# Tuning a nanobody against a DUF4258 protein

The target is a bacterial protein containing a DUF4258 domain. Its site combines strand residues, neighbouring loops and short helical stretches, offering exposed backbone, hydrophobic side chains and acidic groups.

Target sequence: MYTINDFRVLNNPENIILTQHSRRRFAERNISIDDICSTINSGEIIEQYSDDHPFPSCLIMGMSNDRIIHICASIDDEMIYLITAYIPNPEKWESDWKTRRN

Starting nanobody: QVQLQESGGGLVQAGESLRLSCAASGGSLSTRTMGWFRQAPGKEREFVASIQGRSGKTYAMDFVKGRFTISRDNSKNTLYLQMNSLKPEDTAVYYCAAMYYVTIGGLKVMDWYWGQGTQVTVSS

The two are predicted to dock like this:
């Protein structure tokens, strides 16, 4: 299980690794590495995905430039792996942006 | 470039064991995250198990937990998959994989080097 501090201590652009999928998604959604770093600094872990592969991952909710951003990420060898990032859909998330709607 | 060559596959009966090996050249495995994947006929390649780079922590999918063990021997630059209590559902081509990253447009992007695969066939 991750804590948010596990991410904050690594939170530098040099330590952030994307997949081919997440790189394409970040471009499509106009989310930068600076947005990711800001979201980690301001954020909290709201879900844990202990069964994700190849490593466990978690969902972080935070802010950048007045936007709420969700980041799915994991840690391996002191690097942050960004699986995806998005602006949460209000149809899927309660107004706290941390609780899934039924 | 890391090159990976799997070996140790074959035909076995249900309940038997096999040990797969993956020899690496062109780079060290010692701090690199490694994994085993498999692909059954007509199915997509699926993750089986991994060993994290420096920590050496391992993770395996629930469908193989307690039966398969990933390990590595850094002195031989070799990754292993010990496969016990084999079932016909384990029949697949097994691939060794090594994680790496490249820089594209100033961003670090990860991918996998793949071995050529080794066939494991488990008869009932």
């Amino acid at each position: 299980m991750y804590t948010i501090n596990d991410f904050r201590v690594l939170n530098n652009p040099e330590n952030i690794i994307l997949t081919q999928h997440s790189r394409r998604r970040f471009a499509e959604r106009n989310i930068s590495i600076d947005d990711i770093c800001s979201t980690i600094n301001s954020g909290e872990i709201i879900e844990q995905y202990s069964d994700d592969h190849p490593f466990p991952s978690c969902l972080i909710m935070g802010m950048s430039n007045d936007r709420i951003i969700h980041i799915c990420a994991s840690i391996d060898d002191e690097m942050i792996y960004l699986i995806t990032a998005y602006i949460p859909n209000p149809e899927k998330w309660e107004s706290d942006w941390k609780t899934r709607r039924n | 470039q890391v090159q990976l060559q799997e070996s140790g596959g074959g035909l076995v009966q249900a309940g038997e064991s096999l040990r797969l090996s993956c020899a690496a050249s062109g780079g060290s495995l010692s701090t690199r995250t490694m994994g085993w994947f498999r692909q059954a006929p007509g199915k997509e390649r699926e993750f089986v198990a991994s060993i994290q780079g420096r920590s050496g922590k391992t993770y395996a999918m629930d469908f193989v937990k307690g039966r398969f063990t990933i390990s590595r021997d850094n002195s031989k630059n070799t990754l292993y998959l010990q496969m016990n209590s084999l079932k016909p559902e384990d029949t697949a081509v097994y691939y060794c994989a090594a994680m790496y990253y490249v820089t594209i447009g100033g961003l670090k992007v990860m991918d996998w080097y793949w071995g050529q695969g080794t066939q494991v066939t488990v008869s009932s």

Residues are numbered sequentially along each chain, without an antibody numbering scheme. Every structure here is computed, and every binding outcome is judged from those models, not measured.

At the start, the nanobody's CDR3 loop runs along target residues I17 to Q20, where binder K108 and M110 make backbone hydrogen bonds with target L18. CDR1, CDR2 and part of the framework face the target's H53 to F55 loop and its acidic D76 and D77. Each candidate is made from, and compared with, the current lead, initially this starting design.

## CDR2 and the strand beside CDR3

Benchmarked against the current lead, G53L + Y101F ranks about equally for predicted binding. Binder G53 only grazes target D76 and D77, and leucine finds no lasting contact there. Binder F101 rests on target I17 as tyrosine does, suggesting that the hydroxyl is dispensable. Elsewhere, binder K108 gains target M79, while binder R54 loses its backbone hydrogen bond to target D77. The lead is unchanged.

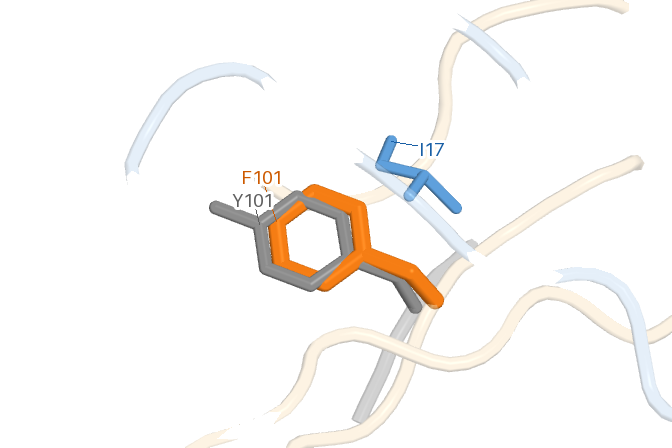
Y101F beside target I17, with the old side chain in gray, the new one in orange and target residues in blue. Dashes in these pictures mark polar contacts in a single prediction; the text goes by what most predictions agree on, which may be fewer bonds.

There is reason to expect that Y101F + K108V + M110L makes binding much weaker. In the lead, binder K108 hydrogen-bonds to the backbone of target E14, and binder M110 lies against target I17, T19 and Y81. The candidate has no reliable modelled position. Since Y101F was tolerated before, suspicion falls on the other substitutions, which put branched side chains at both positions that pair with target L18.

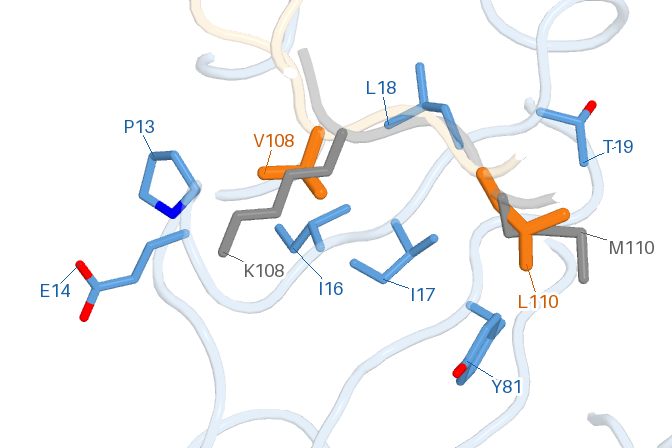
M110L and K108V, with target E14, I17, L18, T19 and Y81 among the residues drawn.

When you put Q52R + K108Y into the binder, predicted affinity falls sharply. Binder Q52 normally touches target F55 and D76, while K108 reaches across target I17 to E14. No trustworthy complex emerges. Tyrosine lacks lysine's flexible, charged arm, which may matter, but the paired change leaves the cause open.

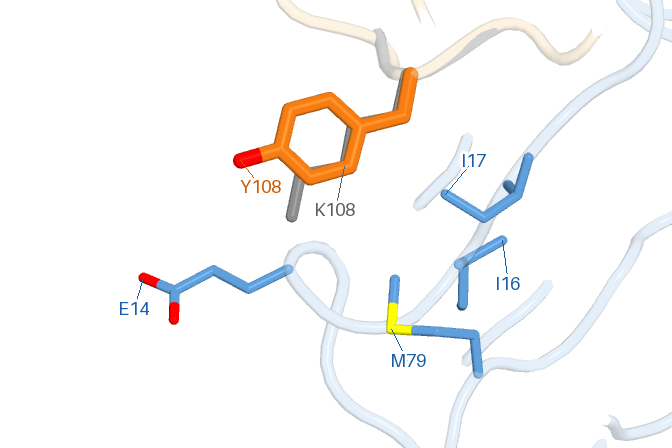
K108Y near target E14, I16, I17 and M79.

With S50A + L107M, the binder is predicted to bind much as before. Alanine cannot make the hydrogen bond from binder S50 to the backbone of target P54, and binder M99 loses target F55. Meanwhile, methionine at binder 107 adds target L18 and R23 to leucine's contact with I33. Gains and losses may cancel, and neither substitution is kept.

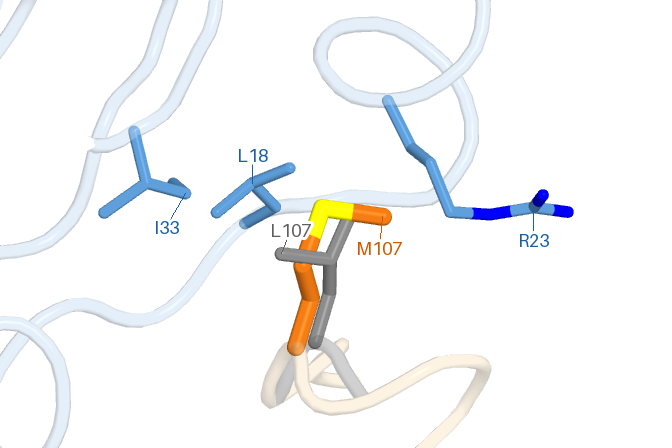
L107M among target L18, R23 and I33.

## The acidic patch and the far side of CDR3

T33S + G53Y + L107I seems to enhance predicted affinity, and becomes the current lead. Binder S33 keeps threonine's hydrogen bond to target D76 but gives up contact with F55. Binder Y53 lies against target D77 and hydrogen-bonds to it through the backbone, where glycine hardly reached. Binder I107 touches target L18 as well as I33. Binder R54 also gains a salt bridge with target E78, while binder M99 loses target Y81. No single substitution can be credited from this comparison.

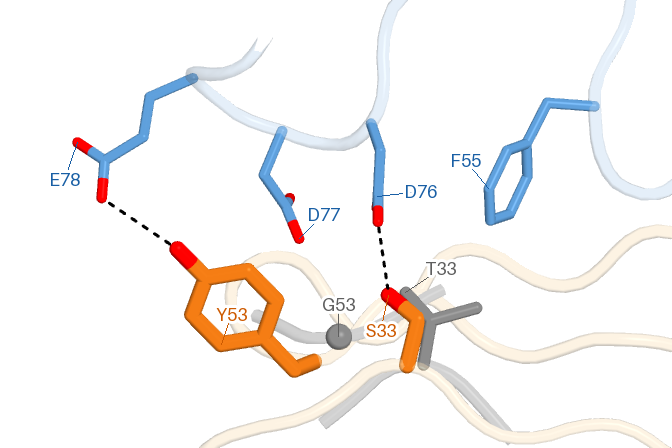
T33S and G53Y beside target F55, D76, D77 and E78.

Predicted binding under I107L is essentially preserved. Returning to leucine at this binder position retains target I33 and drops L18. That extra contact therefore appears to contribute little, and either hydrophobic isomer serves. The lead keeps I107.

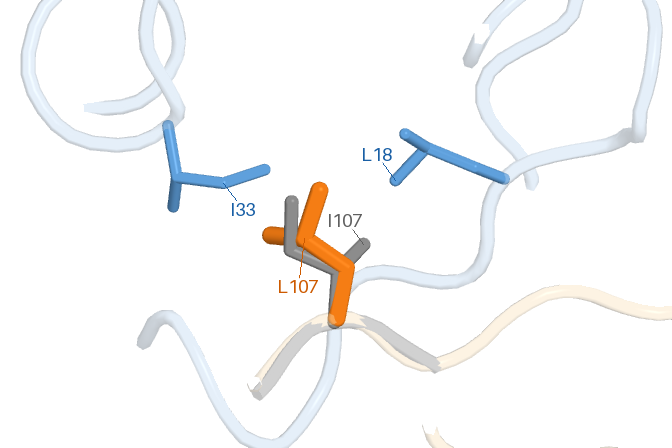
I107L beside target L18 and I33.

Against the current lead, the M110L variant ranks lower for predicted binding. Binder L110 retains the backbone pairing with target L18 and the contact with Y81, but loses I17. A branched leucine may fit this space less well than an unbranched methionine, although the lost contact need not be the cause.

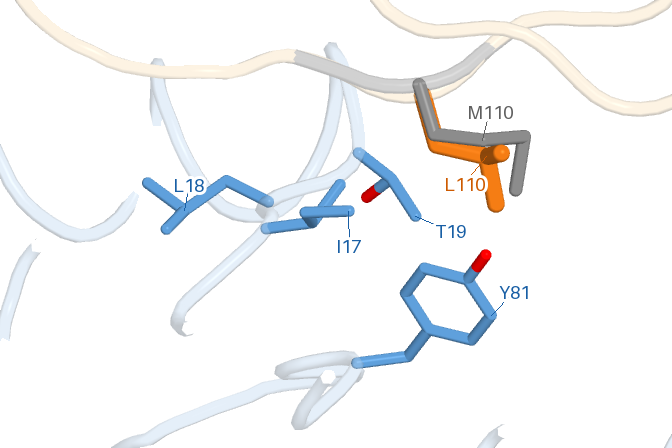
M110L near target I17, L18, T19 and Y81.

Q52R + R54K + M99N is expected to make binding far weaker. In the lead, binder Q52 touches target F55 and hydrogen-bonds to the backbone of I75, binder R54 engages target D77 and E78, and binder M99 covers target P54 and F55. The candidate cannot be placed with confidence. Lysine has less hydrogen-bonding capacity than arginine, and asparagine is shorter and more polar than methionine, but the effects cannot be separated.

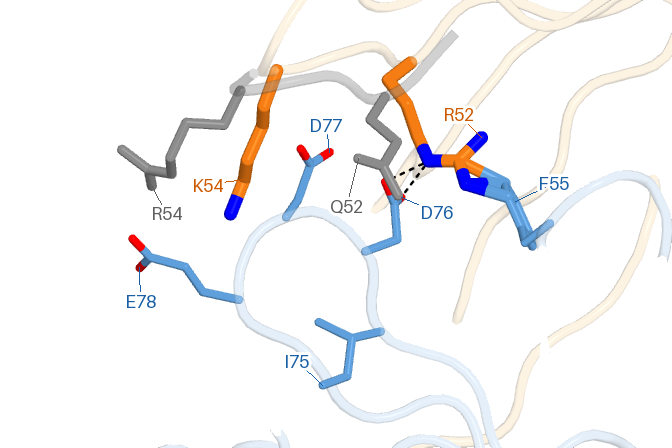
Q52R and R54K near target F55, I75, D76, D77 and E78.

When you put M110E into this lead, modelled affinity drops steeply. Binder E110 still pairs with the backbone of target L18, but trades I17 and Y81 for T19, which binder V109 loses. Binder S33 gains target F55 and binder M99 gains target Y81, without rescuing the result. One plausible reading is that these surroundings offer nothing to offset a partly buried negative charge.

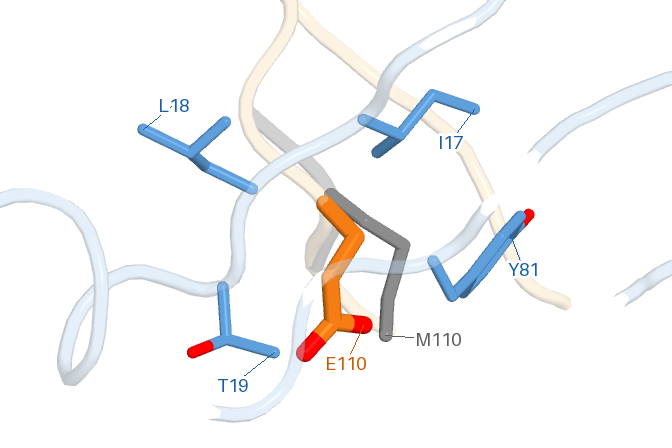
M110E beside target I17, L18, T19 and Y81.

## Around target F55, D76 and D77

With S33D, the binder may well bind much less avidly, and the prediction yields no dependable arrangement. Binder S33 hydrogen-bonds to target D76. Aspartate replaces that hydroxyl donor with a carboxylate facing another carboxylate, so repulsion is a likely explanation.

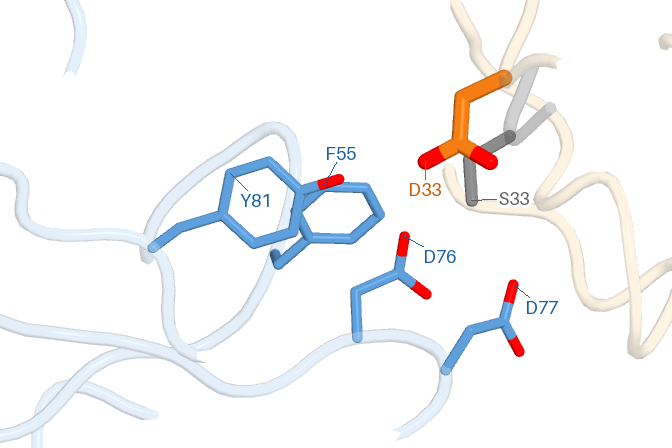
S33D near target F55, D76, D77 and Y81.

Y59F seems to leave predicted affinity intact. Either ring at binder 59 sits against target F55 and P56, so the contact probably relies on the aromatic surface and not the hydroxyl. The lead retains tyrosine.

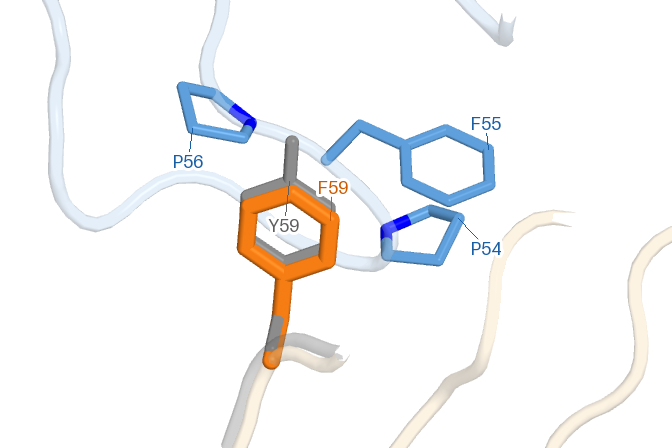
Y59F beside target P54, F55 and P56.

Computed binding under S55A is impaired. Binder S55 hydrogen-bonds to target D77 through both side chain and backbone, whereas alanine holds no lasting contact. Binder Q52 also switches its hydrogen bond from target I75 to D76, and binder M99 gains target Y81. The serine hydroxyl probably helps secure CDR2 against the acidic patch in this lead.

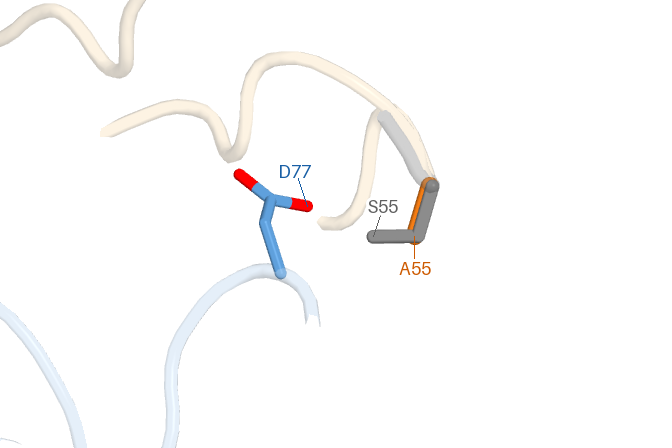
S55A beside target D77.

Set beside the current lead, Y101L + V109N + D111R ranks far lower for predicted binding. Binder Y101 normally meets target I17, and V109 meets target T19 and Q20, while D111 has no persistent target contact. The model finds no convincing placement. Removing a ring, making a hydrophobic position polar and reversing a charge could each disturb CDR3.

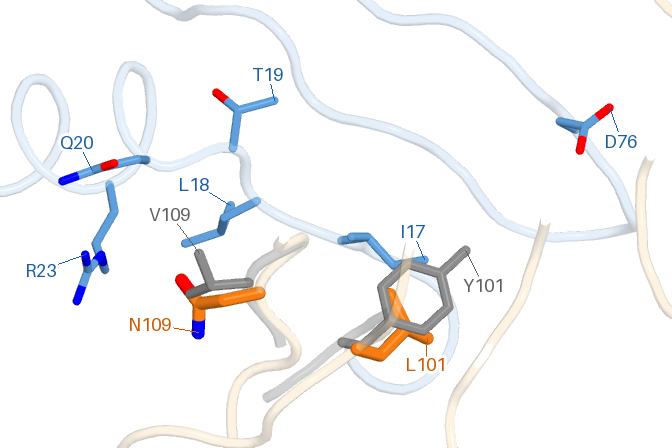
V109N and Y101L, with target I17, T19, Q20 and R23 among the residues drawn.

There is reason to expect much weaker binding from S55R + Y59P + Y101R. These substitutions remove the binder hydroxyl at target D77, the ring against target F55 and P56, and the ring against target I17. Proline also constrains the backbone. With no credible complex to inspect, the only lesson is that adding positive charge near an acidic patch is not enough in itself.

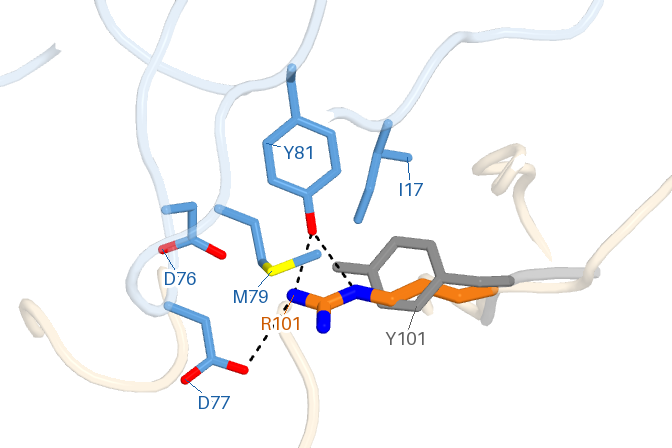
Y101R near target I17, D76, D77, M79 and Y81.

When you put S33T into the binder, predicted affinity falls a long way. Threonine keeps the hydrogen bond to target D76 and adds contact with F55, and binder M99 regains target Y81. However, binder Y53 and S55 lose their backbone hydrogen bonds to target D77, and binder Q52 shifts from target I75 to D76. The extra methyl group may displace CDR2. Because the starting design accommodates T33, this cost may depend on neighbours such as Y53.

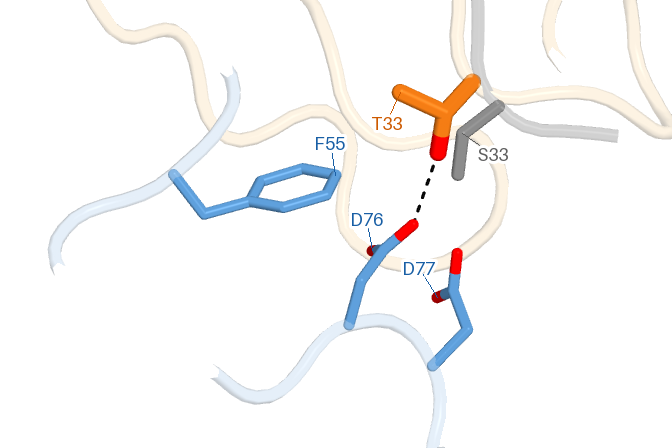
S33T beside target F55, D76 and D77.

## Target D76, Y81 and their neighbours

With Y53G + M99R, the binder is predicted to bind more avidly, and this candidate becomes the current lead. Binder M99 touched target P54 and F55, whereas R99 lies along F55 and Y81 and forms a salt bridge with D76. Arginine suits such a spot, offering a long hydrocarbon stem for the rings and a positive tip for the acid. Restoring binder G53 gives up tyrosine's contacts with target D77, and binder S55 loses a hydrogen bond there, while binder S33 and S50 gain target F55. The salt bridge is an attractive explanation, though M99R is not tested alone.

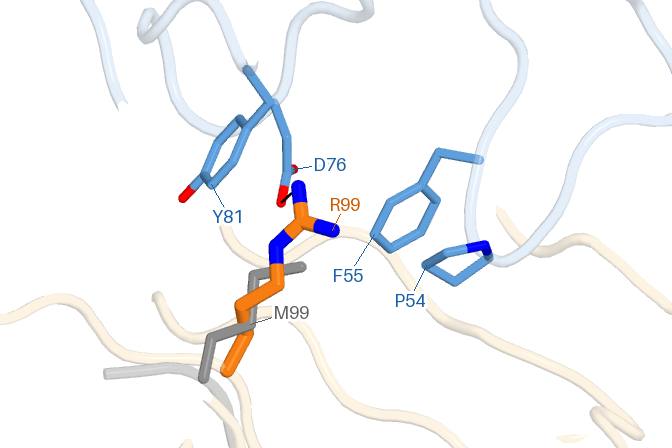
M99R among target P54, F55, D76 and Y81.

S33D + Y101E seems to diminish predicted affinity greatly, leaving no well-defined complex. In the lead, binder S33 contacts target F55 and D76, and binder Y101 rests on target I17. The substitutions place one acid beside an acid and another beside a hydrophobic residue. The outcome agrees with S33D alone, so it says little about Y101E.

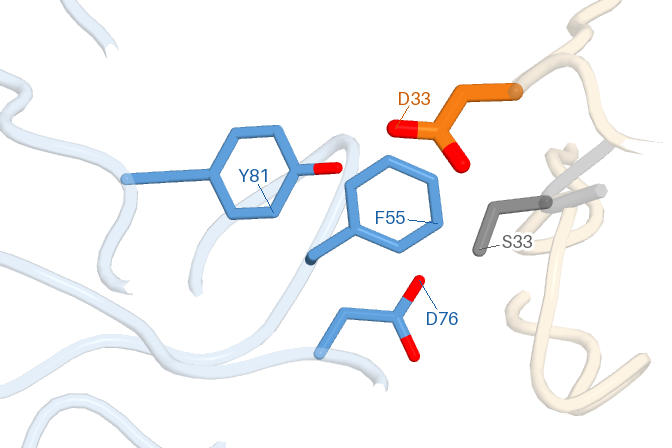
S33D near target F55, D76 and Y81.

Predicted binding under M110E is improved, and the substitution joins the current lead. Binder E110 loses methionine's contact with target I17 but keeps T19, Y81 and the backbone pairing with L18. Binder R99 settles against target D76, and an unfavourable approach between binder D62 and target D51 disappears.

The same substitution was strongly disfavoured before Y53G + M99R, when glutamate lost Y81. Since binder R99 also touches target Y81, its nearby positive charge may now compensate for the glutamate. That is an inference, but the dependence on background is clear.

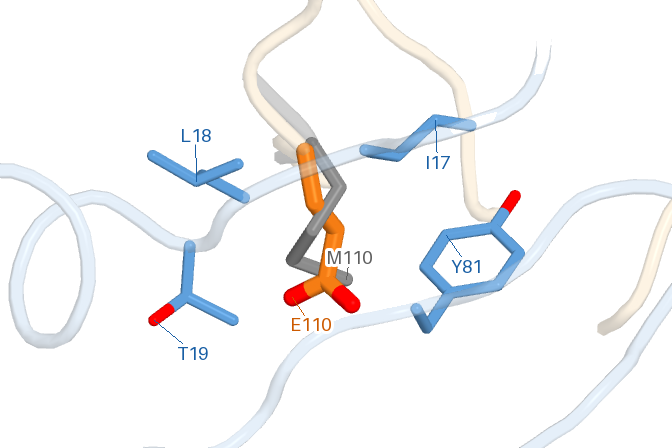
M110E among target I17, L18, T19 and Y81.

Benchmarked against the current lead, Q52R ranks about equally for predicted binding. Binder R52 keeps glutamine's contacts with target F55 and I75, adding a hydrogen bond to Y2 and a salt bridge with D76. The contacts do not explain why this brings no gain, though D76 already has a positive partner in binder R99. Q52 stays.

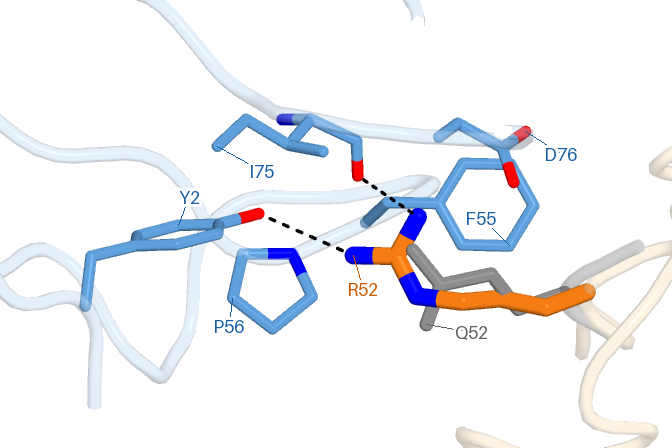
Q52R near target Y2, F55, P56, I75 and D76.

## What the target wants

The best design carries T33S + M99R + L107I + M110E. It has a confidently modelled interface and ranks far above the start for predicted binding.

Final nanobody: QVQLQESGGGLVQAGESLRLSCAASGGSLSTRSMGWFRQAPGKEREFVASIQGRSGKTYAMDFVKGRFTISRDNSKNTLYLQMNSLKPEDTAVYYCAARYYVTIGGIKVEDWYWGQGTQVTVSS

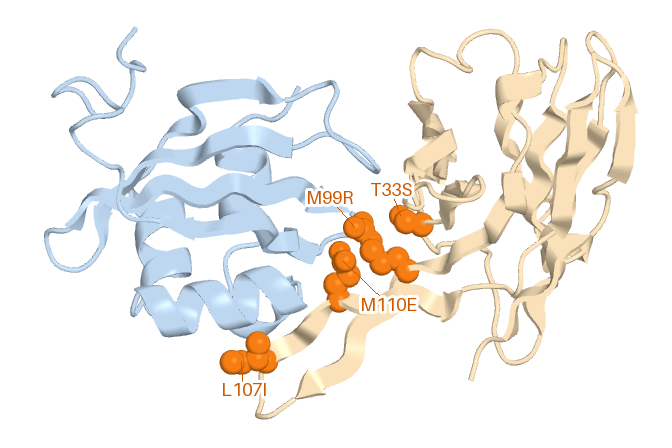
The final complex, with the target in pale blue, the binder in pale orange and the side chains that differ from the start as orange spheres.

The predictions favor a CDR3 that pairs with the backbone of target L18 through binder positions 108 and 110. Lysine at 108 reaches target E14, I17 and M79, and both candidates replacing it fare badly, though each has other changes. Position 110 favors methionine over leucine, and glutamate only in the background containing G53 and R99. Nearby, the models accept either aromatic ring tested at binder 101 and leucine or isoleucine at 107, while V109 covers target T19 and Q20.

At the acidic patch, the predictions favor a small hydroxyl donor at binder 33 and arginine at 99, both addressing target D76, with binder R54 paired to target D77. Binder S55 is worth retaining, as is Q52, where arginine adds no predicted benefit. The target's H53 to P56 loop is held by binder F47, S50, W112 and an aromatic ring at 59.

The predictions argue against an acid at binder 33, against extra bulk there when Y53 is present, and against changing several contact residues at once to very different chemistry. They also favor judging each substitution in its present surroundings, since more contacts do not always mean better computed binding.